# Reshaping a minibinder against a Vibrio leucine-rich repeat protein

The starting design, a 66-residue minibinder, lay against the C-terminal part of a leucine-rich repeat domain-containing protein from Vibrio.

Target: TGQIFGILLSLALLTGCEHATEGLVYAKKLDGSQNKSMLVGYTGRETDVIISSSVTIIGEGAFVGHQLTNVTIPDSVTTIEDEAFKDNELTNLTIPDSVVAIGKGAFSDNKLTSVILPDSVLTIGEKAFSYNQLTSIVFPGSLTTIGDRAFLGNQLTSLEIPDSVTTIE

Starting design: QPRRLTLEEERRLFAKVYSIAFGANYGIDEDEDEDEEEEARRRFEQTPLYQRIFDEYLRRVREAAQ

Co-folded model of the target and the binder:
Amino acid sequence: TGQIFGILLSLALLTGCEHATEGLVYAKKLDGSQNKSMLVGYTGRETDVIISSSVTIIGEGAFVGHQLTNVTIPDSVTTIEDEAFKDNELTNLTIPDSVVAIGKGAFSDNKLTSVILPDSVLTIGEKAFSYNQLTSIVFPGSLTTIGDRAFLGNQLTSLEIPDSVTTIE
Amino acid sequence: QPRRLTLEEERRLFAKVYSIAFGANYGIDEDEDEDEEEEARRRFEQTPLYQRIFDEYLRRVREAAQ
């Protein structure tokens, strides 16, 4: 039993796969089965959450108020919807370069001191990073839309715009 | 290579960047009267952050004019 458990852990490390955290709640298909591409909630107690590599959309409010200190977002995710991680304790964040859209208030009210916004990000919603501890922002190279008060309640001392950015709505 | 922006596009980009930086450090969720907002903008425009944003805007405008 212990040898088999150890082999499974080693195989996961070799493939780069992380075991998804228990308690992930998925949307349902019309036939009642799970749609594992769309994460809609969390019922677990872990504060260091690993999101399943099946997920492409982290749904509205999926992790609101779960005292998360860390989250691993897989490179299958393209969309982080409104308030998905609002009201947590995140201090650092890695947004995979598959993400195109960050919704309204998606990371509002966390403890972020830094964030790297990958060049894939086209839209950042209203208050998406409000009430954090960010001191610098580098705009994503493909950014086209940023909502009102996206960084409200931070302490920016640096803001950089890549030469590739032409217009922001 | 990124395309060259027109002068009007540079002005719009600067206005947006100004709004984001001002809002981040001086914005509130509550309504402000016009005098309080004006004073906050004057304070912001005295900061090194504003100066860097404005200097970058001027650099971009000069290059667009060449």
């Amino acid at each position: 039993t212990g040898q088999i458990f150890g082999i499974l852990l080693s195989l996961a490390l070799l493939t780069g796969c992380e075991h998804a955290t228990e308690g992930l709640v998925y949307a349902k298909k019309l036939d009642g089965s799970q749609n594992k591409s769309m994460l809609v909630g969390y019922t677990g107690r872990e504060t260091d959450v690993i999101i399943s590599s099946s997920v492409t959309i982290i749904g509205e409010g999926a992790f609101v108020g779960h005292q998360l200190t860390n989250v691993t977002i897989p490179d299958s995710v393209t969309t982080i919807e409104d308030e998905a991680f609002k009201d947590n304790e995140l201090t650092n964040l890695t947004i995979p370069d598959s993400v195109v859209a960050i919704g309204k208030g998606a990371f509002s009210d966390n403890k972020l001191t830094s964030v790297i916004l990958p060049d894939s990000v086209l839209t950042i919603g209203e208050k998406a990073f409000s009430y954090n501890q960010l001191t610098s922002i580098v705009f994503p190279g493909s950014l086209t839309t940023i909502g009102d008060r996206a960084f409200l309640g931070n302490q920016l001392t640096s803001l950089e715009i890549p030469d590739s950015v032409t217009t922001i709505e | 290579q990124p395309r060259r922006l027109t002068l009007e596009e540079e002005r719009r980009l600067f206005a947006k960047v100004y709004s984001i930086a001002f809002g981040a450090n001086y914005g509130i969720d509550e309504d402000e009267d016009e005098d309080e907002e004006e004073e906050a903008r004057r304070r912001f425009e005295q900061t090194p952050l504003y100066q860097r944003i404005f200097d970058e805007y001027l650099r971009r405008v000069r290059e667009a004019a060449q």

The binder's first helix covered a hydrophobic surface that included the target's Phe139, Ile146, Phe151, Leu156, Leu159, Ile161 and Ile168. The following loop reached target Lys127 and Tyr131, while the third helix ran from Leu156 to Asp163. Throughout, residues numbered above 100 are the target's, and the rest are the binder's.

All structures and rankings here were predicted by computer, and none was measured. Each round modified the reference, meaning the best design so far, and was compared with it.

## Round 1

Valine 17 to isoleucine was paired with isoleucine 28 to serine. Val17, in the first helix, rested against target Leu159 and Ile161, while Ile28, in the loop, grazed Arg149 and Leu152. The variant ranked far lower and could not be placed reliably. The larger side chain at 17 may have crowded a snug site.

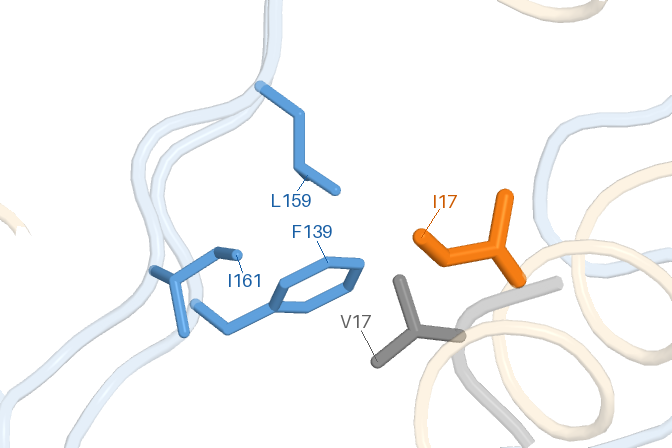
Valine 17 to isoleucine near target Phe139, Leu159 and Ile161, with the old side chain gray, the new one orange and target residues blue. Here and below, any dashes link polar atoms that lie close in one sampled model; the text goes by what most predictions agree on, which may be fewer bonds.

## Round 2

Three first-helix substitutions came together: leucine 13 to arginine, alanine 21 to valine and alanine 24 to arginine. Leu13 touched Ile168, and Ala21 brushed Leu159. Ala24 nestled against Phe151 and Leu156, its backbone hydrogen-bonded to Gly153 and Asn154. The ranking fell steeply, with no dependable binding arrangement. Long, charged side chains probably suited these hydrophobic sites poorly.

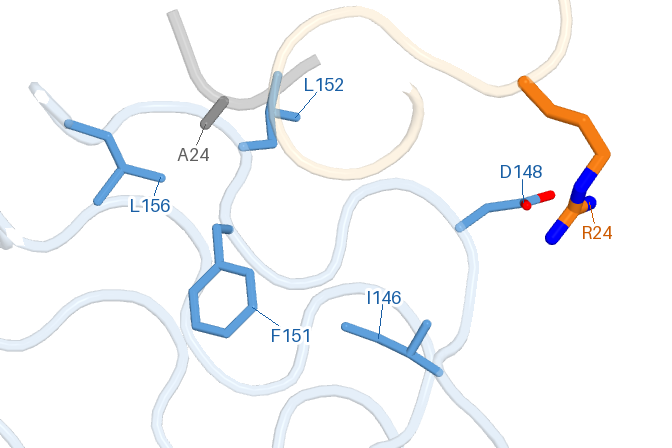
Alanine 24 to arginine, overlaid on the reference pose, near target Phe151 and Leu156.

## Round 3

This round changed leucine 5 to threonine, isoleucine 20 to methionine and aspartate 29 to glutamate. Leu5 touched Thr166, and Ile20 met Phe139, Ile146 and Phe151. Asp29 formed a salt bridge with Lys127 and a hydrogen bond with Tyr131.

The ranking was essentially unchanged, so the reference stayed. Thr5 kept Thr166, Met20 kept only Ile146, and Glu29 kept only Tyr131. Flexible methionine seemed an acceptable hydrophobic substitute.

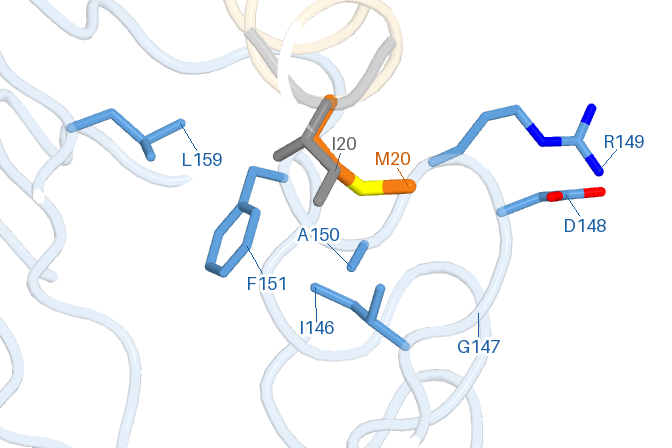
Isoleucine 20 to methionine near target Ile146, Phe151 and Leu159.

## Round 4

The substitutions were proline 2 to serine, valine 17 to lysine and asparagine 25 to alanine. Pro2 lay against Asp163 and Ser164, Val17 against Leu159 and Ile161, and Asn25 hydrogen-bonded to the Leu156 backbone. This design ranked far lower, its position uncertain. Burying lysine's charge and removing asparagine's amide could each have been costly.

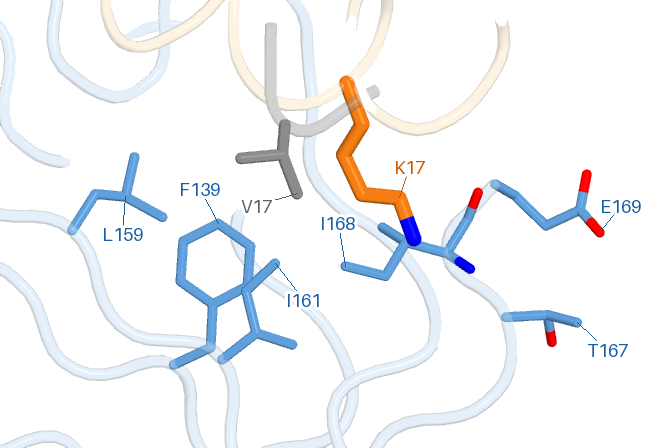
Valine 17 to lysine, overlaid on the reference pose, near target Phe139, Leu159 and Ile161.

## Round 5

Lysine 16 to arginine accompanied tyrosine 18 to leucine in the first helix. Lys16 hydrogen-bonded to the backbones of Ile146 and Glu169 and leaned on Ile168, whereas Tyr18 had no lasting target contact.

The pair ranked higher and became the reference. Arg16 kept the same partners, and Leu18 stayed off the target. Arginine's broad guanidinium group may bridge backbone oxygens better, or leucine may favor the helix; the contacts did not settle which.

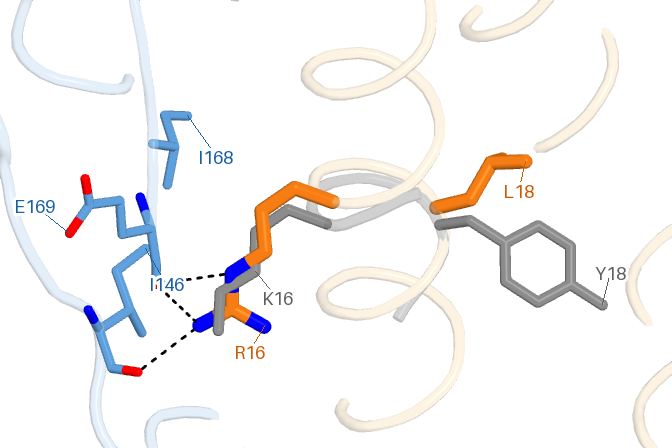
Lysine 16 to arginine and tyrosine 18 to leucine, with target Ile146, Ile168 and Glu169.

## Round 6

Next came isoleucine 20 to valine and glycine 27 to alanine. Ile20 now touched Phe139 and Phe151, and Gly27, in the loop, skimmed Leu152. The variant ranked far lower. Val20 still reached both phenylalanines, plus Ile146, and Ala27 still skimmed Leu152, so the contacts offered no explanation. Valine may have underfilled the site, or the loop may have needed glycine's flexibility.

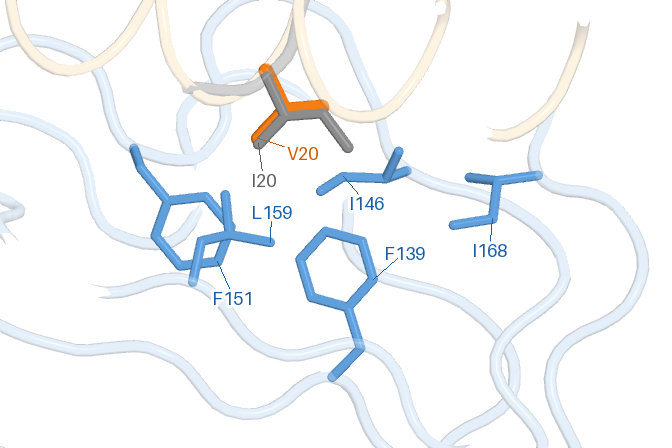
Isoleucine 20 to valine near target Phe139, Ile146 and Phe151.

## Round 7

Arginine 16 to histidine was combined with glutamate 56 to glycine. Arg16 linked the Ile146 and Glu169 backbones, while Glu56, in the third helix, sat near the similarly charged Asp163. A far lower ranking followed, without a trustworthy placement. Histidine probably lacked arginine's reach, and glycine may have weakened the helix despite removing a repulsion.

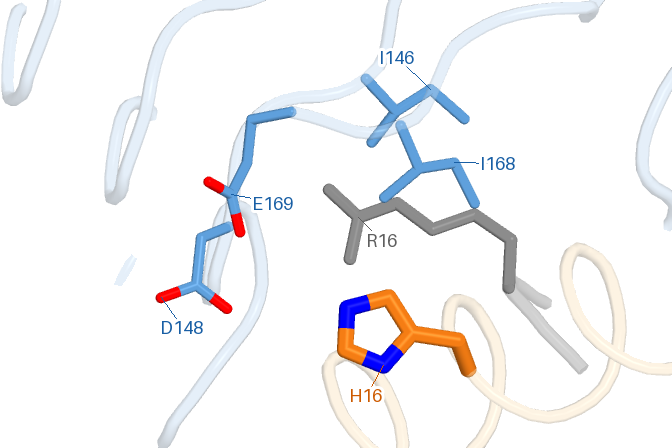
Arginine 16 to histidine near target Ile146, Ile168 and Glu169.

## Round 8

This variant carried proline 2 to glutamine, glycine 23 to asparagine and aspartate 29 to tyrosine. In the reference, Pro2 made no stable contact, Gly23 grazed Leu152, and Asp29 paired with Lys127. The ranking held about level, and nothing was kept. Asn23 lightly met Leu152 and Gly153, and Tyr29 only brushed Tyr131, again suggesting that the salt bridge was dispensable.

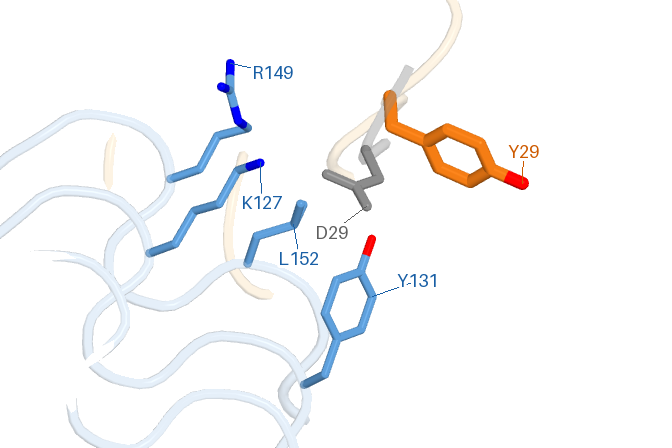
Aspartate 29 to tyrosine near target Lys127, Tyr131 and Arg149.

## Round 9

Both substitutions lay in the loop: isoleucine 28 to alanine and glutamate 30 to aspartate. Each original residue grazed Arg149, and Ile28 also brushed Leu152. The design ranked far lower and had no reliable pose. Such light contacts hardly explained this; the loop's shape may have changed.

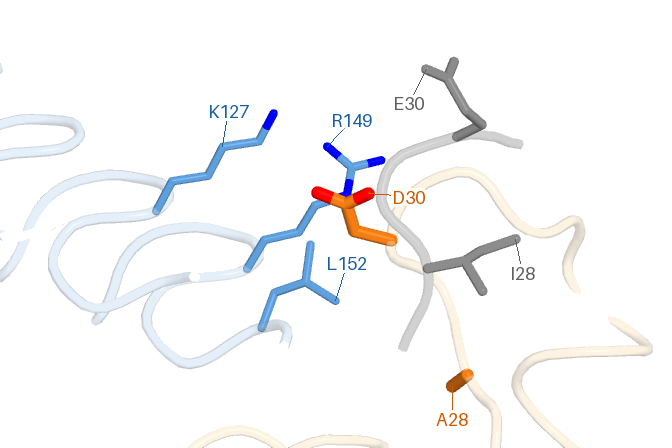
Isoleucine 28 to alanine and glutamate 30 to aspartate, overlaid on the reference pose, near target Lys127, Arg149 and Leu152.

## Round 10

Arginine 16 to asparagine came with asparagine 25 to glycine. Both originals hydrogen-bonded to target backbone, Arg16 at Ile146 and Glu169, and Asn25 at Leu156. The ranking dropped sharply, and the placement was uncertain. Shortening both side chains probably loosened the first helix's polar anchors.

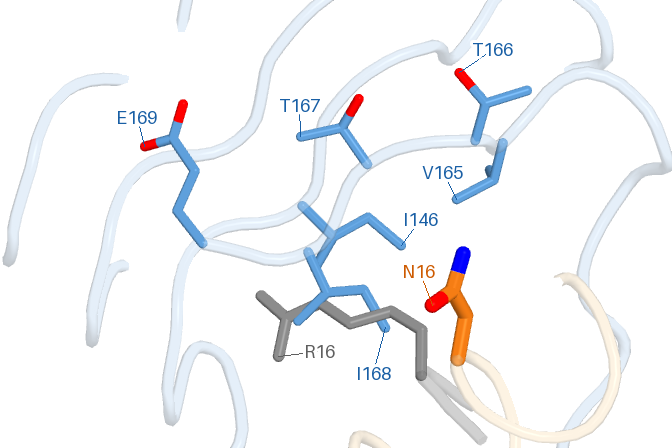
Arginine 16 to asparagine near target Ile146, Ile168 and Glu169.

## Round 11

The round changed glycine 23 to leucine, arginine 52 to glutamine and arginine 62 to alanine. Gly23 skimmed Leu152. In the third helix, Arg52 hydrogen-bonded to the Thr157 backbone, and Arg62 had no regular target partner.

Ranking higher, this design became the reference. Leu23 lightly touched Arg149, Leu152 and Gly153, Gln52 bonded to the Leu159 backbone, and Leu13 gained Thr166. Glutamine's amide can pair well with a strand's backbone, and leucine favors helices more than glycine does, but neither effect was isolated.

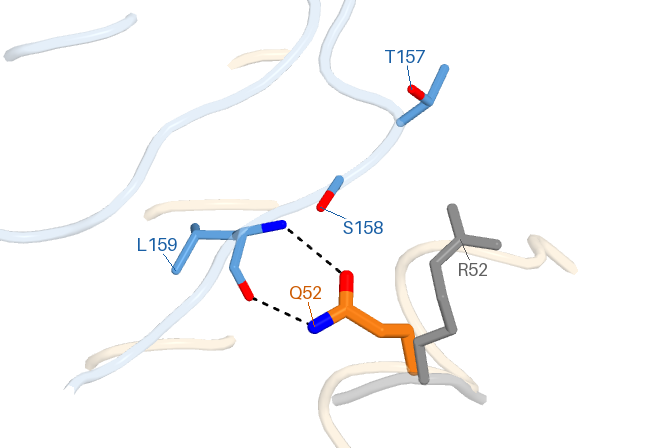
Arginine 52 to glutamine beside target Thr157, Ser158 and Leu159.

## Round 12

Leucine 23 to glutamate was tested with isoleucine 28 to proline. Leu23 lay lightly against Arg149, Leu152 and Gly153, and Ile28's backbone now hydrogen-bonded to Arg149. The variant ranked lower. Glu23 gained a bond to the Arg149 backbone, but Pro28 lost its predecessor's, and Asp29 left Lys127 and Tyr131. Rigid proline may have distorted the loop.

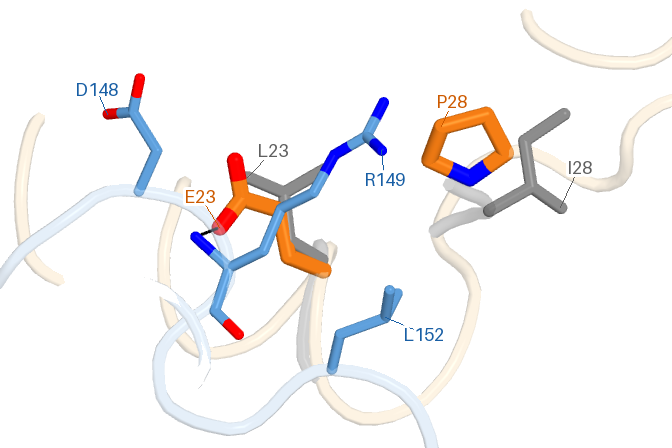
Leucine 23 to glutamate and isoleucine 28 to proline near target Arg149 and Leu152.

## Round 13

The same residues, both near Arg149, were changed again: leucine 23 to aspartate and isoleucine 28 to proline. This pair also ranked lower. Asp23 touched Leu152 and made a backbone hydrogen bond with Gly153, while Pro28 lost steady contact and Asp29 again lost its partners. The repetition cast suspicion on proline, though both variants also put an acid at 23.

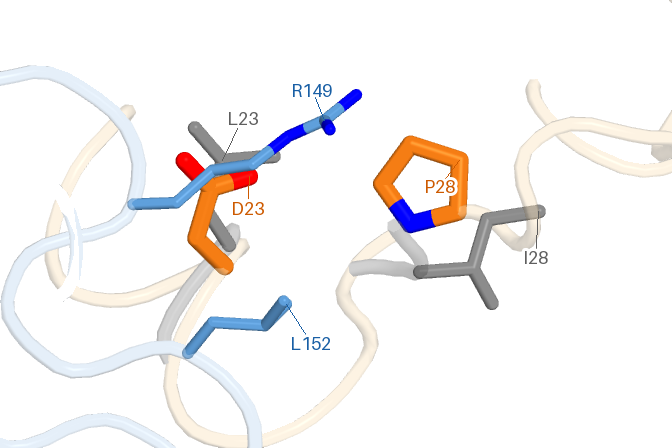
Leucine 23 to aspartate and isoleucine 28 to proline near target Arg149 and Leu152.

## Round 14

Leucine 13 to isoleucine joined arginine 16 to methionine. Leu13 spanned Thr166, Thr167 and Ile168, and Arg16 held the Ile146 and Glu169 backbones. The result ranked lower. Ile13 retained only Thr166, while Met16 touched Ile168 but made no hydrogen bonds. Length alone seemed insufficient at 16.

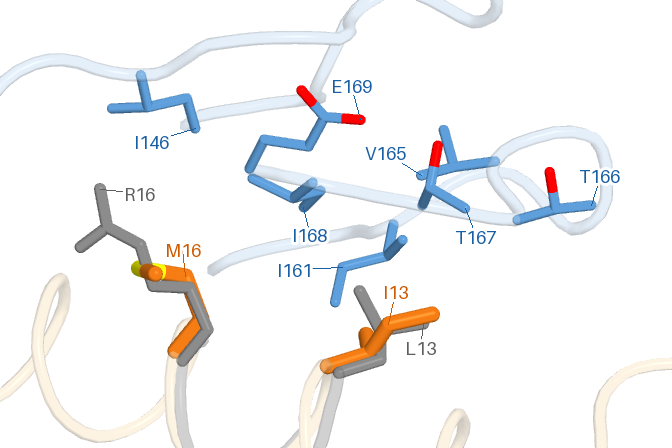
Leucine 13 to isoleucine and arginine 16 to methionine near target Ile146, Thr166, Ile168 and Glu169.

## Round 15

The substitutions were glutamate 10 to leucine and isoleucine 28 to serine. Glu10, in the first helix, had no persistent target contact, while Ile28's backbone bonded to Arg149.

The design ranked higher and became the reference. Leu10 stayed off the target and Ser28 merely grazed Arg149 and Leu152, leaving the gain unexplained by their contacts. Serine's acceptability here pointed to isoleucine 17 as round 1's likelier problem.

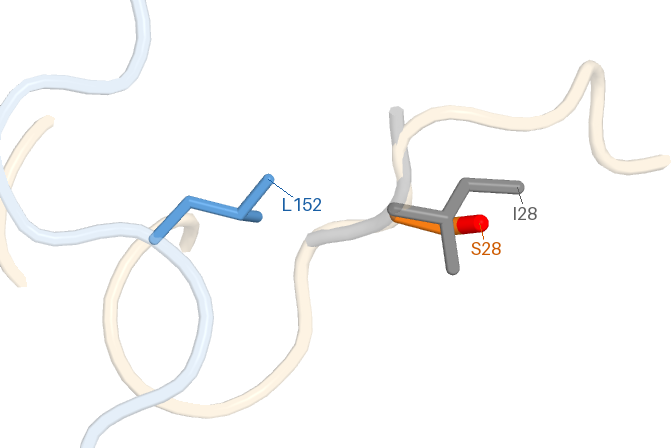
Isoleucine 28 to serine near target Leu152.

## Round 16

This round changed alanine 24 to tyrosine, leucine 49 to alanine and glutamine 52 to asparagine. Ala24 sat against Phe151 and Leu156, Leu49 covered Leu156 through Ser158, and Gln52 bonded to the Leu159 backbone. The variant ranked far lower and could not be positioned with confidence. Tyrosine probably overfilled its site, while the shorter third-helix residues may have lost their grip.

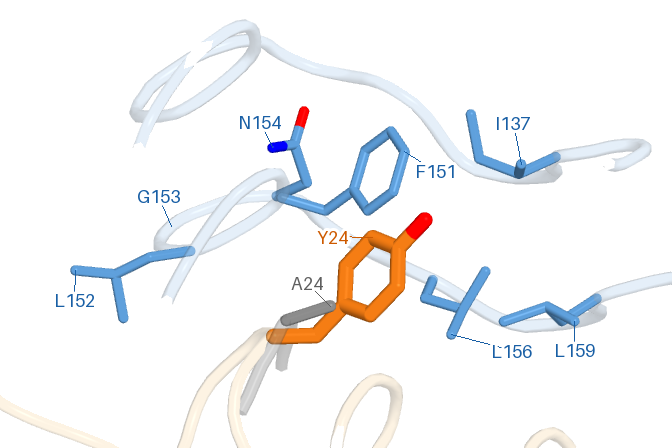
Alanine 24 to tyrosine near target Phe151, Gly153, Asn154 and Leu156.

## Round 17

Leucine 5 to isoleucine, valine 17 to isoleucine and alanine 24 to glutamate came together. Leu5 touched Thr166, Val17 met Leu159 and Ile161, and Ala24 met Phe151 and Leu156. The ranking fell a long way. Ile5 and Glu24 kept their neighbors, but Ile17 lost Leu159 and Ile20 lost Phe139. Extra bulk at 17 or 24 may have unseated the helix.

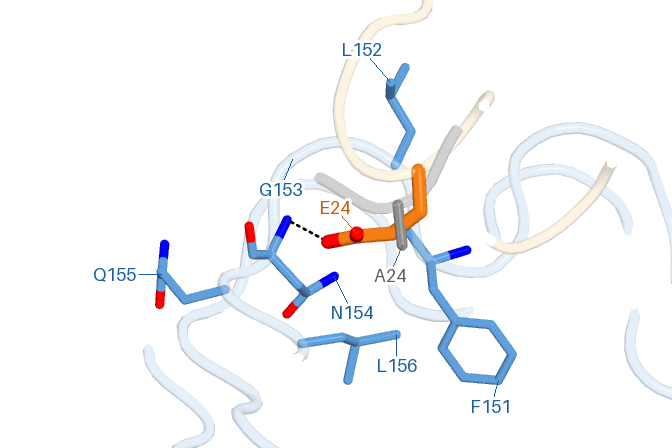
Alanine 24 to glutamate near target Phe151, Gly153, Asn154 and Leu156.

## Round 18

The variant combined phenylalanine 14 to isoleucine, serine 28 to valine and arginine 60 to tyrosine. Phe14 touched Ile161, and Ser28 grazed Arg149 and Leu152. Arg60 bonded to the Ile161 backbone and formed a salt bridge with Asp163.

It ranked lower. Ile14 lost contact, Tyr60 met Thr166 instead, and Val28's backbone bonded to Arg149. New backbone bonds from Arg3 to Ile168 and Leu5 to Thr166 apparently did not offset the losses around Ile161.

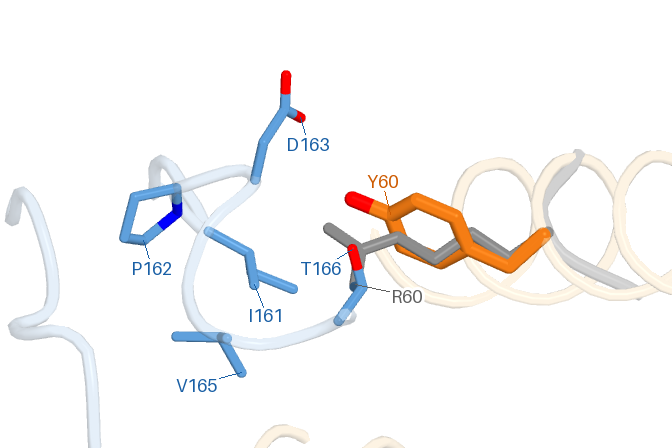
Arginine 60 to tyrosine near target Ile161, Asp163 and Thr166.

## Round 19

Isoleucine 20 to phenylalanine was paired with isoleucine 53 to leucine. Ile20 rested on Phe139 and Ile146, while Ile53, in the third helix, brushed Leu159. The design ranked lower. Phe20 added Phe151 and Leu159, and Leu53 settled against Leu159, but Val17 lost that residue. The new contacts may have come at the price of crowding.

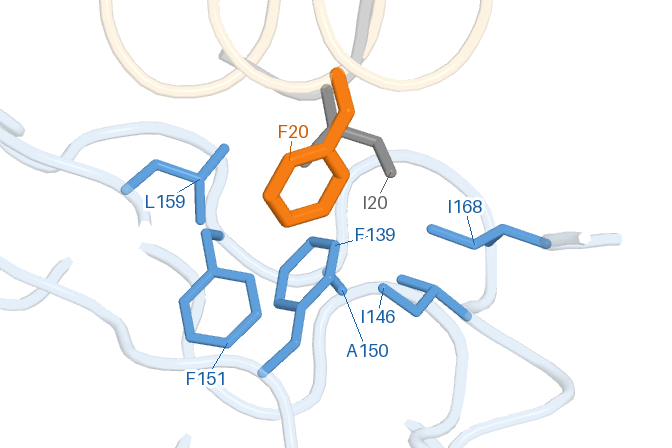
Isoleucine 20 to phenylalanine near target Phe139, Ile146, Phe151 and Leu159.

## The resulting design

The round 15 design was the overall best, ranking far higher than the start with a confidently predicted interface. It carried Arg16 and Leu18 from round 5; Leu23, Gln52 and Ala62 from round 11; and Leu10 and Ser28 from round 15.

Final design: QPRRLTLEELRRLFARVLSIAFLANYGSDEDEDEDEEEEARRRFEQTPLYQQIFDEYLRRVAEAAQ

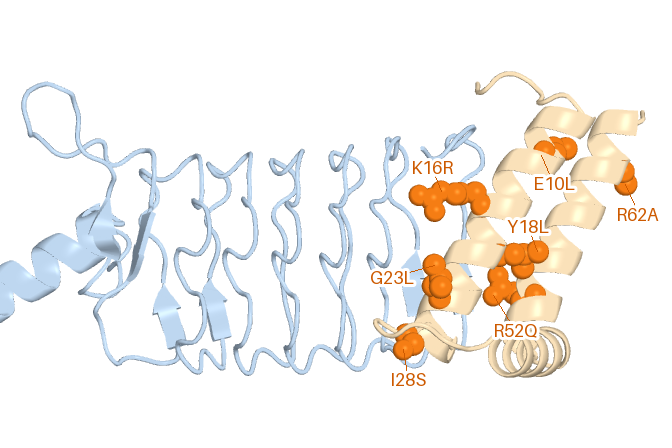
The final complex, with the target pale blue, the binder pale orange and side chains differing from the start as orange spheres.

## What this target wants

Because substitutions came in groups, these preferences are inferences. The predictions favored closely fitted hydrophobic side chains along the binder's first helix: Leu13 against target Thr166 to Ile168, Phe14 against Ile161, Val17 against Leu159 and Ile161, a medium-sized residue at 20 against Phe139 and Ile146, and small Ala24 against Phe151 and Leu156. Leu49 extended this cover from the third helix.

Around that core, they favored polar side chains that reached target backbone: Arg16 to Ile146 and Glu169, Asn25 to Leu156, Gln52 to Leu159, and Arg60 to Ile161, with a salt bridge to Asp163. Position 29 was more permissive.

The predictions argued against added bulk or charge at 17 and 24, valine or phenylalanine at 20, shorter or nonpolar residues at 16, trimming Asn25, and proline at 28 paired with an acid at 23.